Client: The target is a MIP18 family-like domain-containing protein from Companilactobacillus: MSTNEIKQVLSTIIDPDMEIDIVNLGLIYNIELSDTICKITMTMPTRSCQYGESIVDKIKKTIENLDGVTQCNINLVWTPAWTKEKMTKLARLSLGM

The starting nanobody, numbered sequentially like the target, is: QVQLQESGGGLVQPGGSLRLSCAASGFTLKNYPMYWVRQAPEKGLEWVSTIMGFVDKTYYKDSVKGRFTVSRDNAKNTLYLQMNSLKPEDAAQYYCARTDPEDLPREYRGQGTQVTVSS

Consultant: All the structures and binding effects discussed here are predictions, not measurements.

Client: Does P33L in the nanobody leave binding intact?

Consultant: No, it is predicted to impair binding severely. This CDR1 proline rests against target S11, and with leucine there is no reliable model of the complex. The site may favor the compact ring or the backbone shape it imposes.

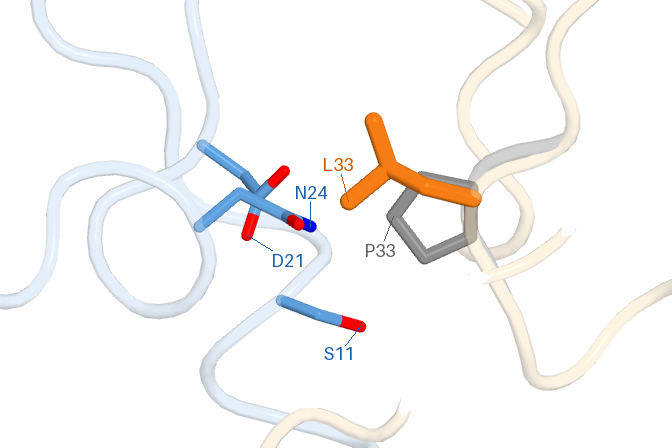
P33L laid onto the earlier pose near target S11, D21 and N24, with the old side chain gray, the new one orange and target residues blue. Here and below, any dashes link polar atoms that lie close in one sampled model; a bond that most other predictions lack is treated as absent in the text.

Client: Before I put G53Q on the order sheet, does it hurt binding?

Consultant: Yes, predicted binding suffers badly. This CDR2 glycine only grazes target T12, and the glutamine variant cannot be placed with confidence. The loop may need glycine's small size or backbone freedom.

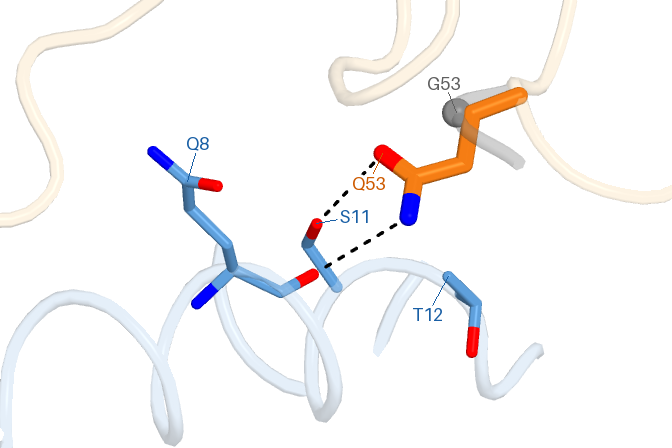
G53Q beside target Q8, S11 and T12.

Client: Do N31D and L104R together weaken binding?

Consultant: Yes, greatly, by prediction. Binder N31 in CDR1 brushes target Q8 and S11, while L104 in CDR3 leans on target T88. With the two new charges, no dependable binding arrangement emerges, and neither mutation can be singled out.

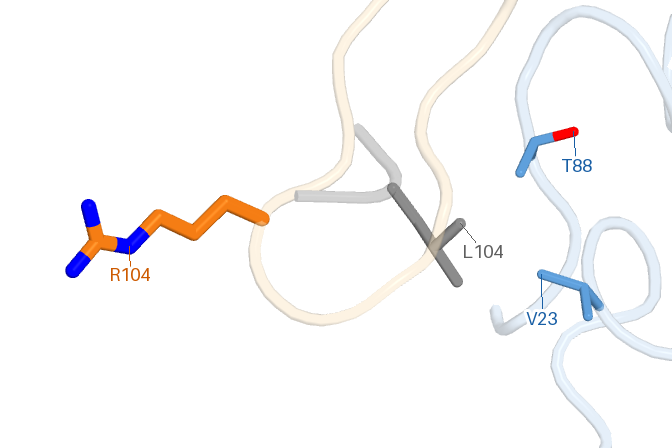
L104R laid onto the earlier pose near target V23 and T88.

Client: Does P105S leave binding intact?

Consultant: Yes, and predicted binding improves greatly, so this variant becomes the baseline. The CDR3 proline has no consistent target contact, serine merely skims target K89, and some packing elsewhere disappears. Contacts don't explain the gain; perhaps removing proline lets the loop relax.

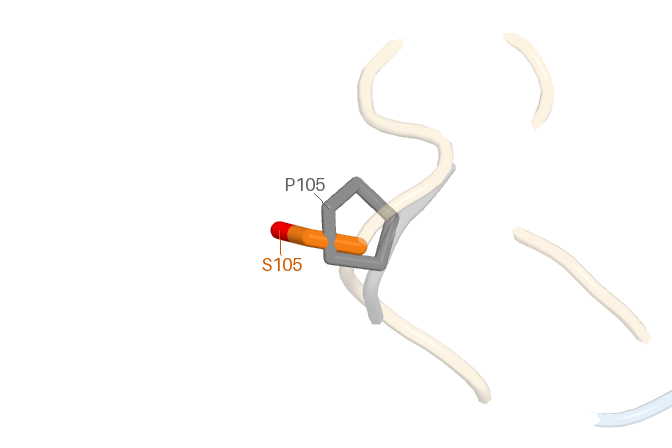
P105S, with no target residue close enough to draw.

Client: Before I order P33Y with P101W, does the pair hurt binding?

Consultant: Yes, modelled binding falls sharply. At CDR3 position 101, tryptophan keeps the backbone hydrogen bond and packing with target K7 and also reaches Q8 and S11. But binder position 33 loses target S11, keeping only D21, and binder E102 leaves target N4. The losses may outweigh the added packing.

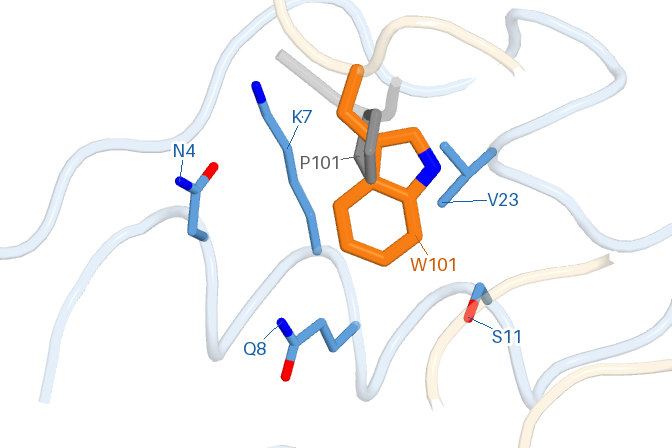
P101W among target N4, K7, Q8, S11 and V23.

Client: Does E107R weaken binding?

Consultant: Yes, the predicted loss is large. This CDR3 glutamate sits against target L90, whereas arginine leaves the nanobody's placement uncertain. Repulsion from neighboring target K89 is a plausible reason.

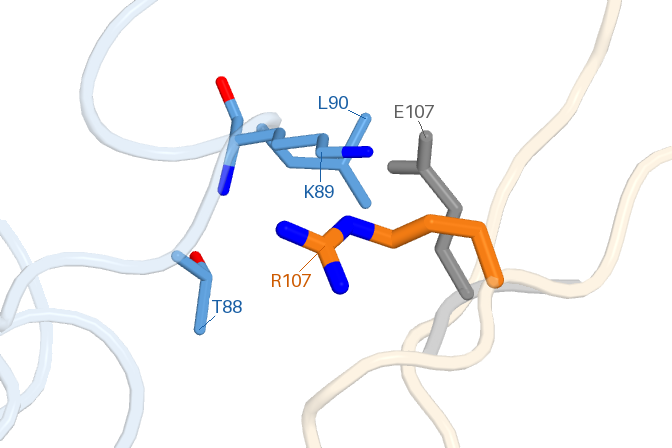
E107R laid onto the earlier pose near target T88, K89 and L90.

Client: Does P33T with F54I leave binding intact?

Consultant: No, it impairs predicted binding. Isoleucine at CDR2 position 54 keeps phenylalanine's contact with target T12. Threonine, however, only grazes target S11, D21 and N24, where proline fits against the first two, and binder N31 loses its hydrogen bond to target Q8. A looser CDR1 could be responsible, though the mutations aren't separated.

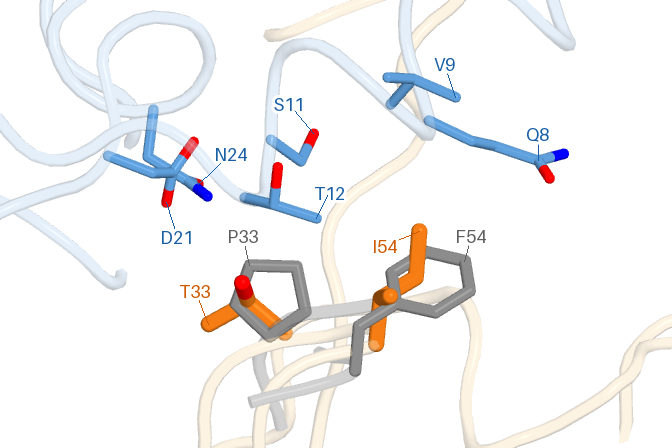
P33T and F54I near target Q8, S11, T12, D21 and N24.

Client: Before P33Y with P101Y goes on the order sheet, does it hurt binding?

Consultant: Yes, binding is expected to suffer. Binder Y101 retains the backbone bond to target K7, meets S11 and V23, and hydrogen-bonds to N24. Yet binder Y33 gives up target S11, and binder N31 loses its bond to target Q8. Every variant replacing P33 fares worse, suggesting that proline matters.

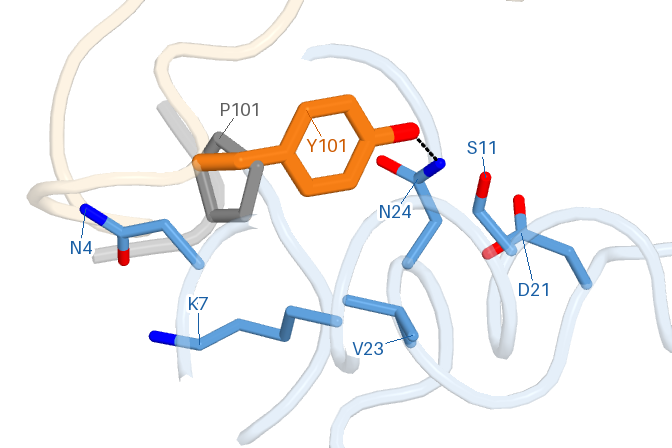
P101Y among target K7, S11, V23 and N24.

Client: Does Y32P weaken binding?

Consultant: No, it strengthens predicted binding and joins the baseline. The CDR1 tyrosine lies against target Q8, while proline just brushes target S11. Meanwhile, binder L104 shifts from target T88 to V23. With so little direct contact, proline may help by setting the loop's shape.

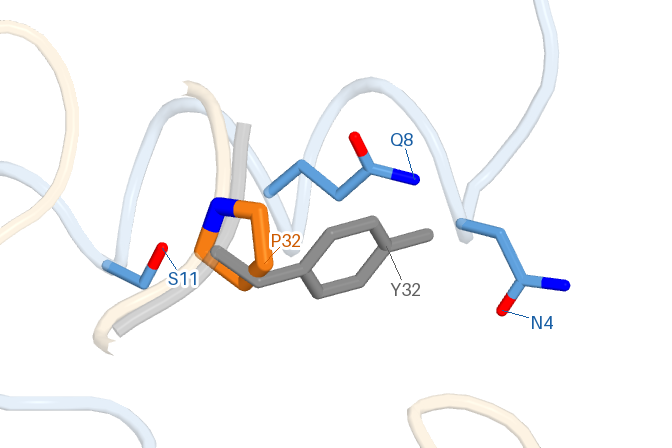
Y32P near target N4, Q8 and S11.

Client: Do M52R and Y59F leave binding intact?

Consultant: No, computed binding is much poorer. In CDR2, arginine keeps methionine's contact with target I14, reaches I20 and forms a salt bridge with D21. Binder position 59 stays against target E19, but binder P33 loses target D21. Partly burying a charge beside isoleucines may cost more than the bridge returns, although Y59F could contribute.

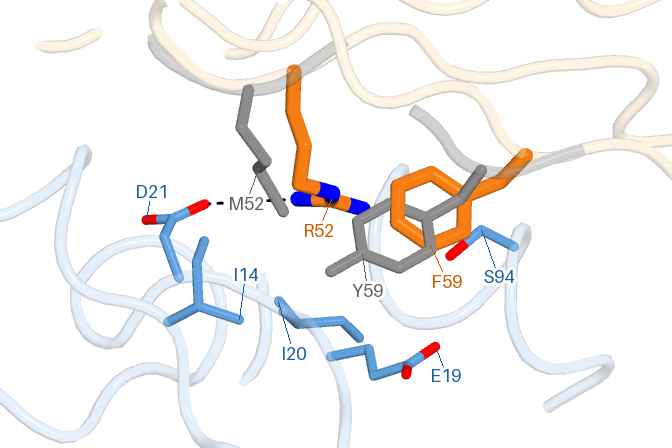
M52R and Y59F near target I14, E19, I20, D21 and S94.

Client: Before I order L104D, does it hurt binding?

Consultant: Yes, predicted binding suffers. Leucine's hydrophobic contact with target V23 gives way to a salt bridge with target K7. The short aspartate may pay too much for shedding water in this spot.

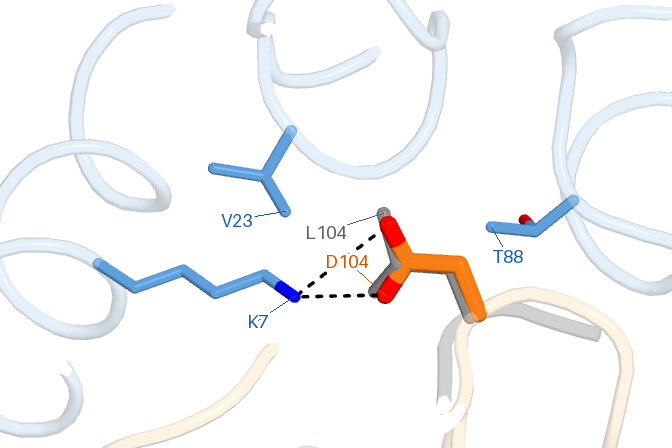
L104D beside target K7, V23 and T88.

Client: Does G53R with S105N weaken binding?

Consultant: Yes, in the predictions it does. Arginine lies against target T12, which glycine hardly reaches, and binder position 105 has no lasting contact either way. The contacts don't explain the decline, but it fits a preference for glycine at 53.

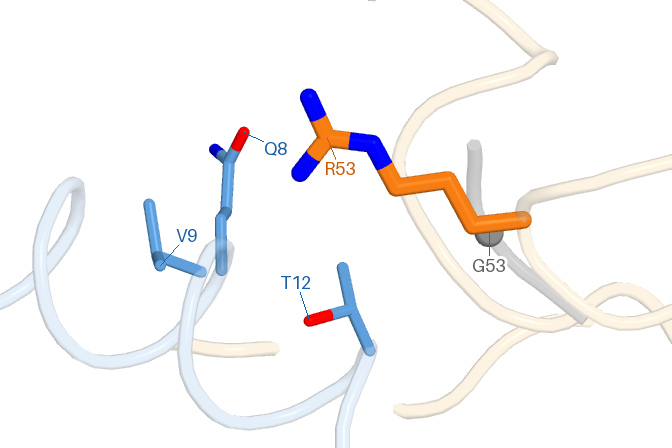
G53R near target Q8, V9 and T12.

Client: Does E107Q leave binding intact?

Consultant: Yes, predicted binding is essentially untouched, and the baseline keeps E107. Glutamine preserves the contact with target L90 and adds K89. Negative charge therefore seems optional here; arginine's trouble may be its positive charge or bulk.

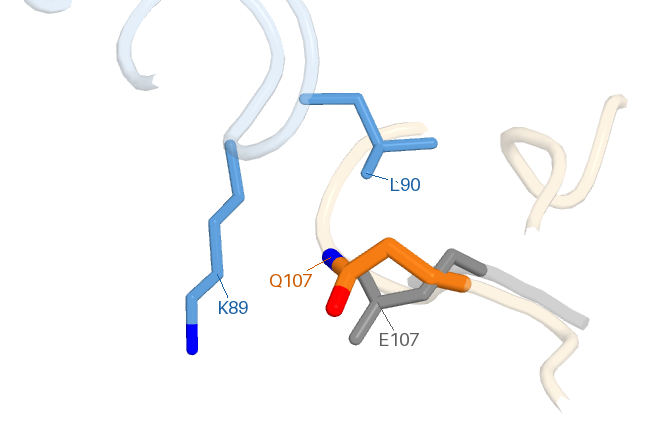
E107Q beside target K89 and L90.

Client: Before I add E102G to the order, does it hurt binding?

Consultant: No, it is predicted to be essentially neutral, so the baseline stands. The CDR3 glutamate hydrogen-bonds to target N4, which glycine scarcely touches. That bond apparently adds little, perhaps because water can replace it.

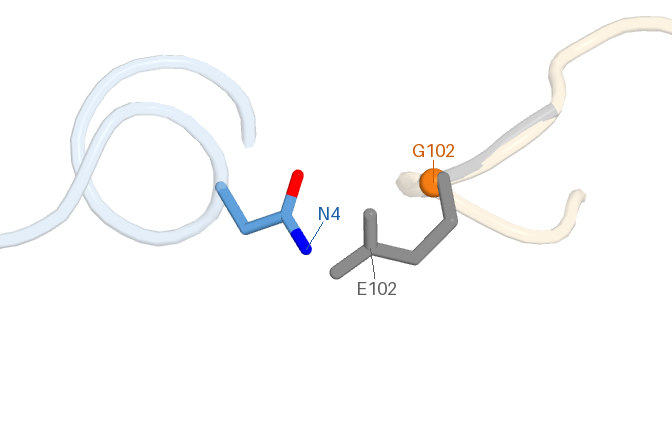
E102G beside target N4.

Client: Do N31Y and P101F weaken binding?

Consultant: No, they strengthen modelled binding, and both enter the baseline. Tyrosine trades asparagine's hydrogen bond to target Q8 for packing against it. Phenylalanine keeps the backbone bond to target K7 and spreads across K7, Q8, S11 and V23. Aromatic coverage of these helical surfaces probably helps, though neither mutation earns the credit alone. Unlike the earlier variants with an aromatic at 101, this one retains binder P33.

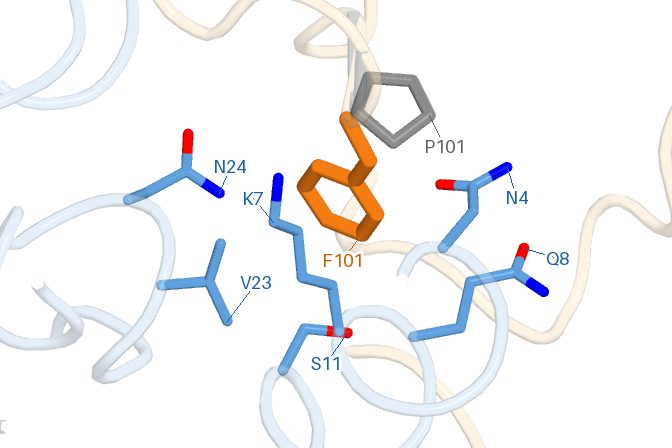
P101F among target K7, Q8, S11 and V23.

Client: Does Y31Q leave binding intact?

Consultant: Yes, predicted binding is about the same, and the baseline keeps Y31. Tyrosine's packing against target Q8 becomes light contact with Q8, S11 and T12. The ring seems dispensable, which points toward binder F101 as the main source of the preceding gain.

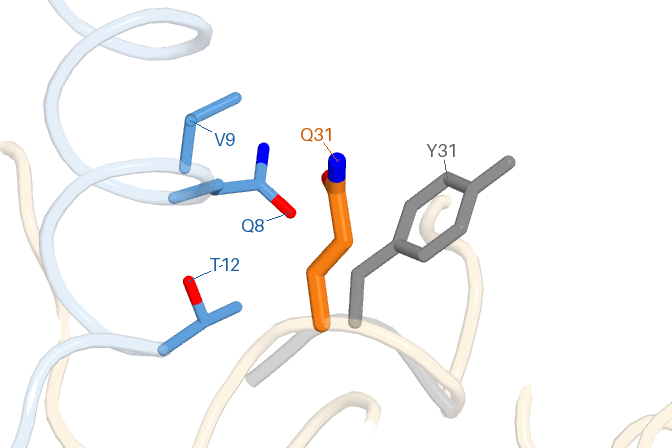
Y31Q near target Q8, V9 and T12.

Client: Before I order T99N with L104E, does that hurt binding?

Consultant: Yes, computed binding suffers heavily. At CDR3 position 99, asparagine stays against target T88 but loses threonine's hydrogen bond to target N24. At binder position 104, glutamate replaces faint contacts with target V23 and T88 with a salt bridge to K7. Either mutation could be responsible, judging from this pair alone.

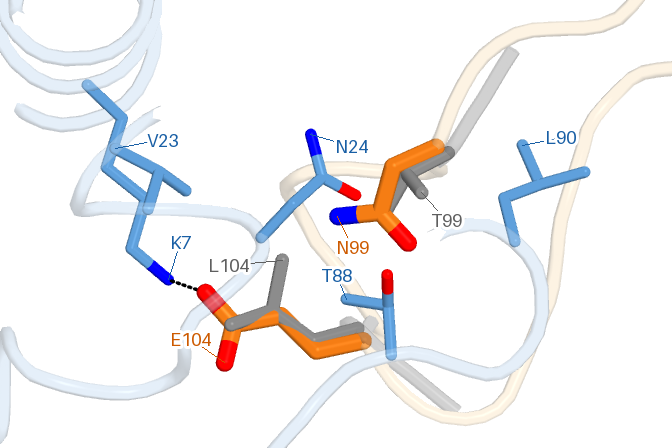
T99N and L104E near target K7, V23, N24, T88 and L90.

Client: Does L104E alone weaken binding?

Consultant: No, predicted binding looks unaffected, and the baseline keeps L104. The same salt bridge to target K7 replaces leucine's faint contacts without net benefit. This implicates T99N, and probably its lost hydrogen bond, in the previous drop. Glutamate's longer reach may suit position 104 better than aspartate's, though their baselines differ.

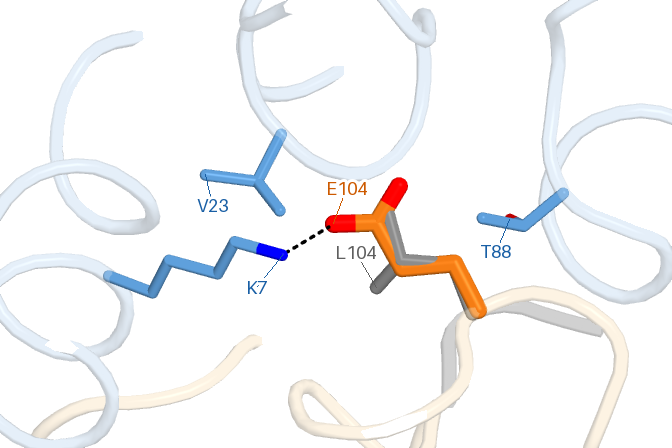
L104E beside target K7, V23 and T88.

Client: Which design is best overall?

Consultant: The one carrying N31Y, Y32P, P101F and P105S. It is predicted to bind far better than the start, with a confidently modelled interface: QVQLQESGGGLVQPGGSLRLSCAASGFTLKYPPMYWVRQAPEKGLEWVSTIMGFVDKTYYKDSVKGRFTVSRDNAKNTLYLQMNSLKPEDAAQYYCARTDFEDLSREYRGQGTQVTVSS

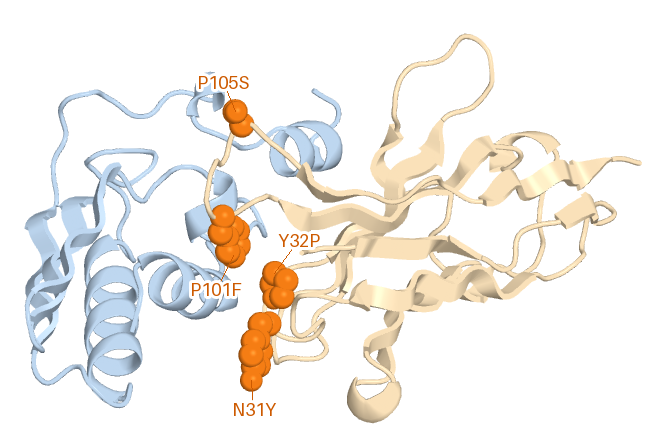
The final complex, with the target pale blue, the binder pale orange and side chains that differ from the start as orange spheres.

Client: What does this target want from a binder?

Consultant: The predictions favor phenylalanine at binder position 101, covering target K7, Q8, S11 and V23, and threonine at 99, hydrogen-bonded to target N24. They also favor proline at 33 against target S11 and D21, along with proline at 32, glycine at 53 and serine at 105, those three probably for loop shape.

Binder M52 meets target I14 and I20, and binder F54 meets target T12; both are sensible to keep, though each changes only in a pair. Binder Y35, L45, W47 and A97 cover the hydrophobic patch at target L90 and L93, but no variant probes them. Binder positions 31 and 102 tolerate some change, and 107 accepts glutamate or glutamine.

The predictions argue against replacing binder P33 or G53, against asparagine at 99 or proline at 105, and against arginine at 107 and possibly 52 or 104. They give no reason to chase salt bridges, since no variant that adds one improves on its baseline.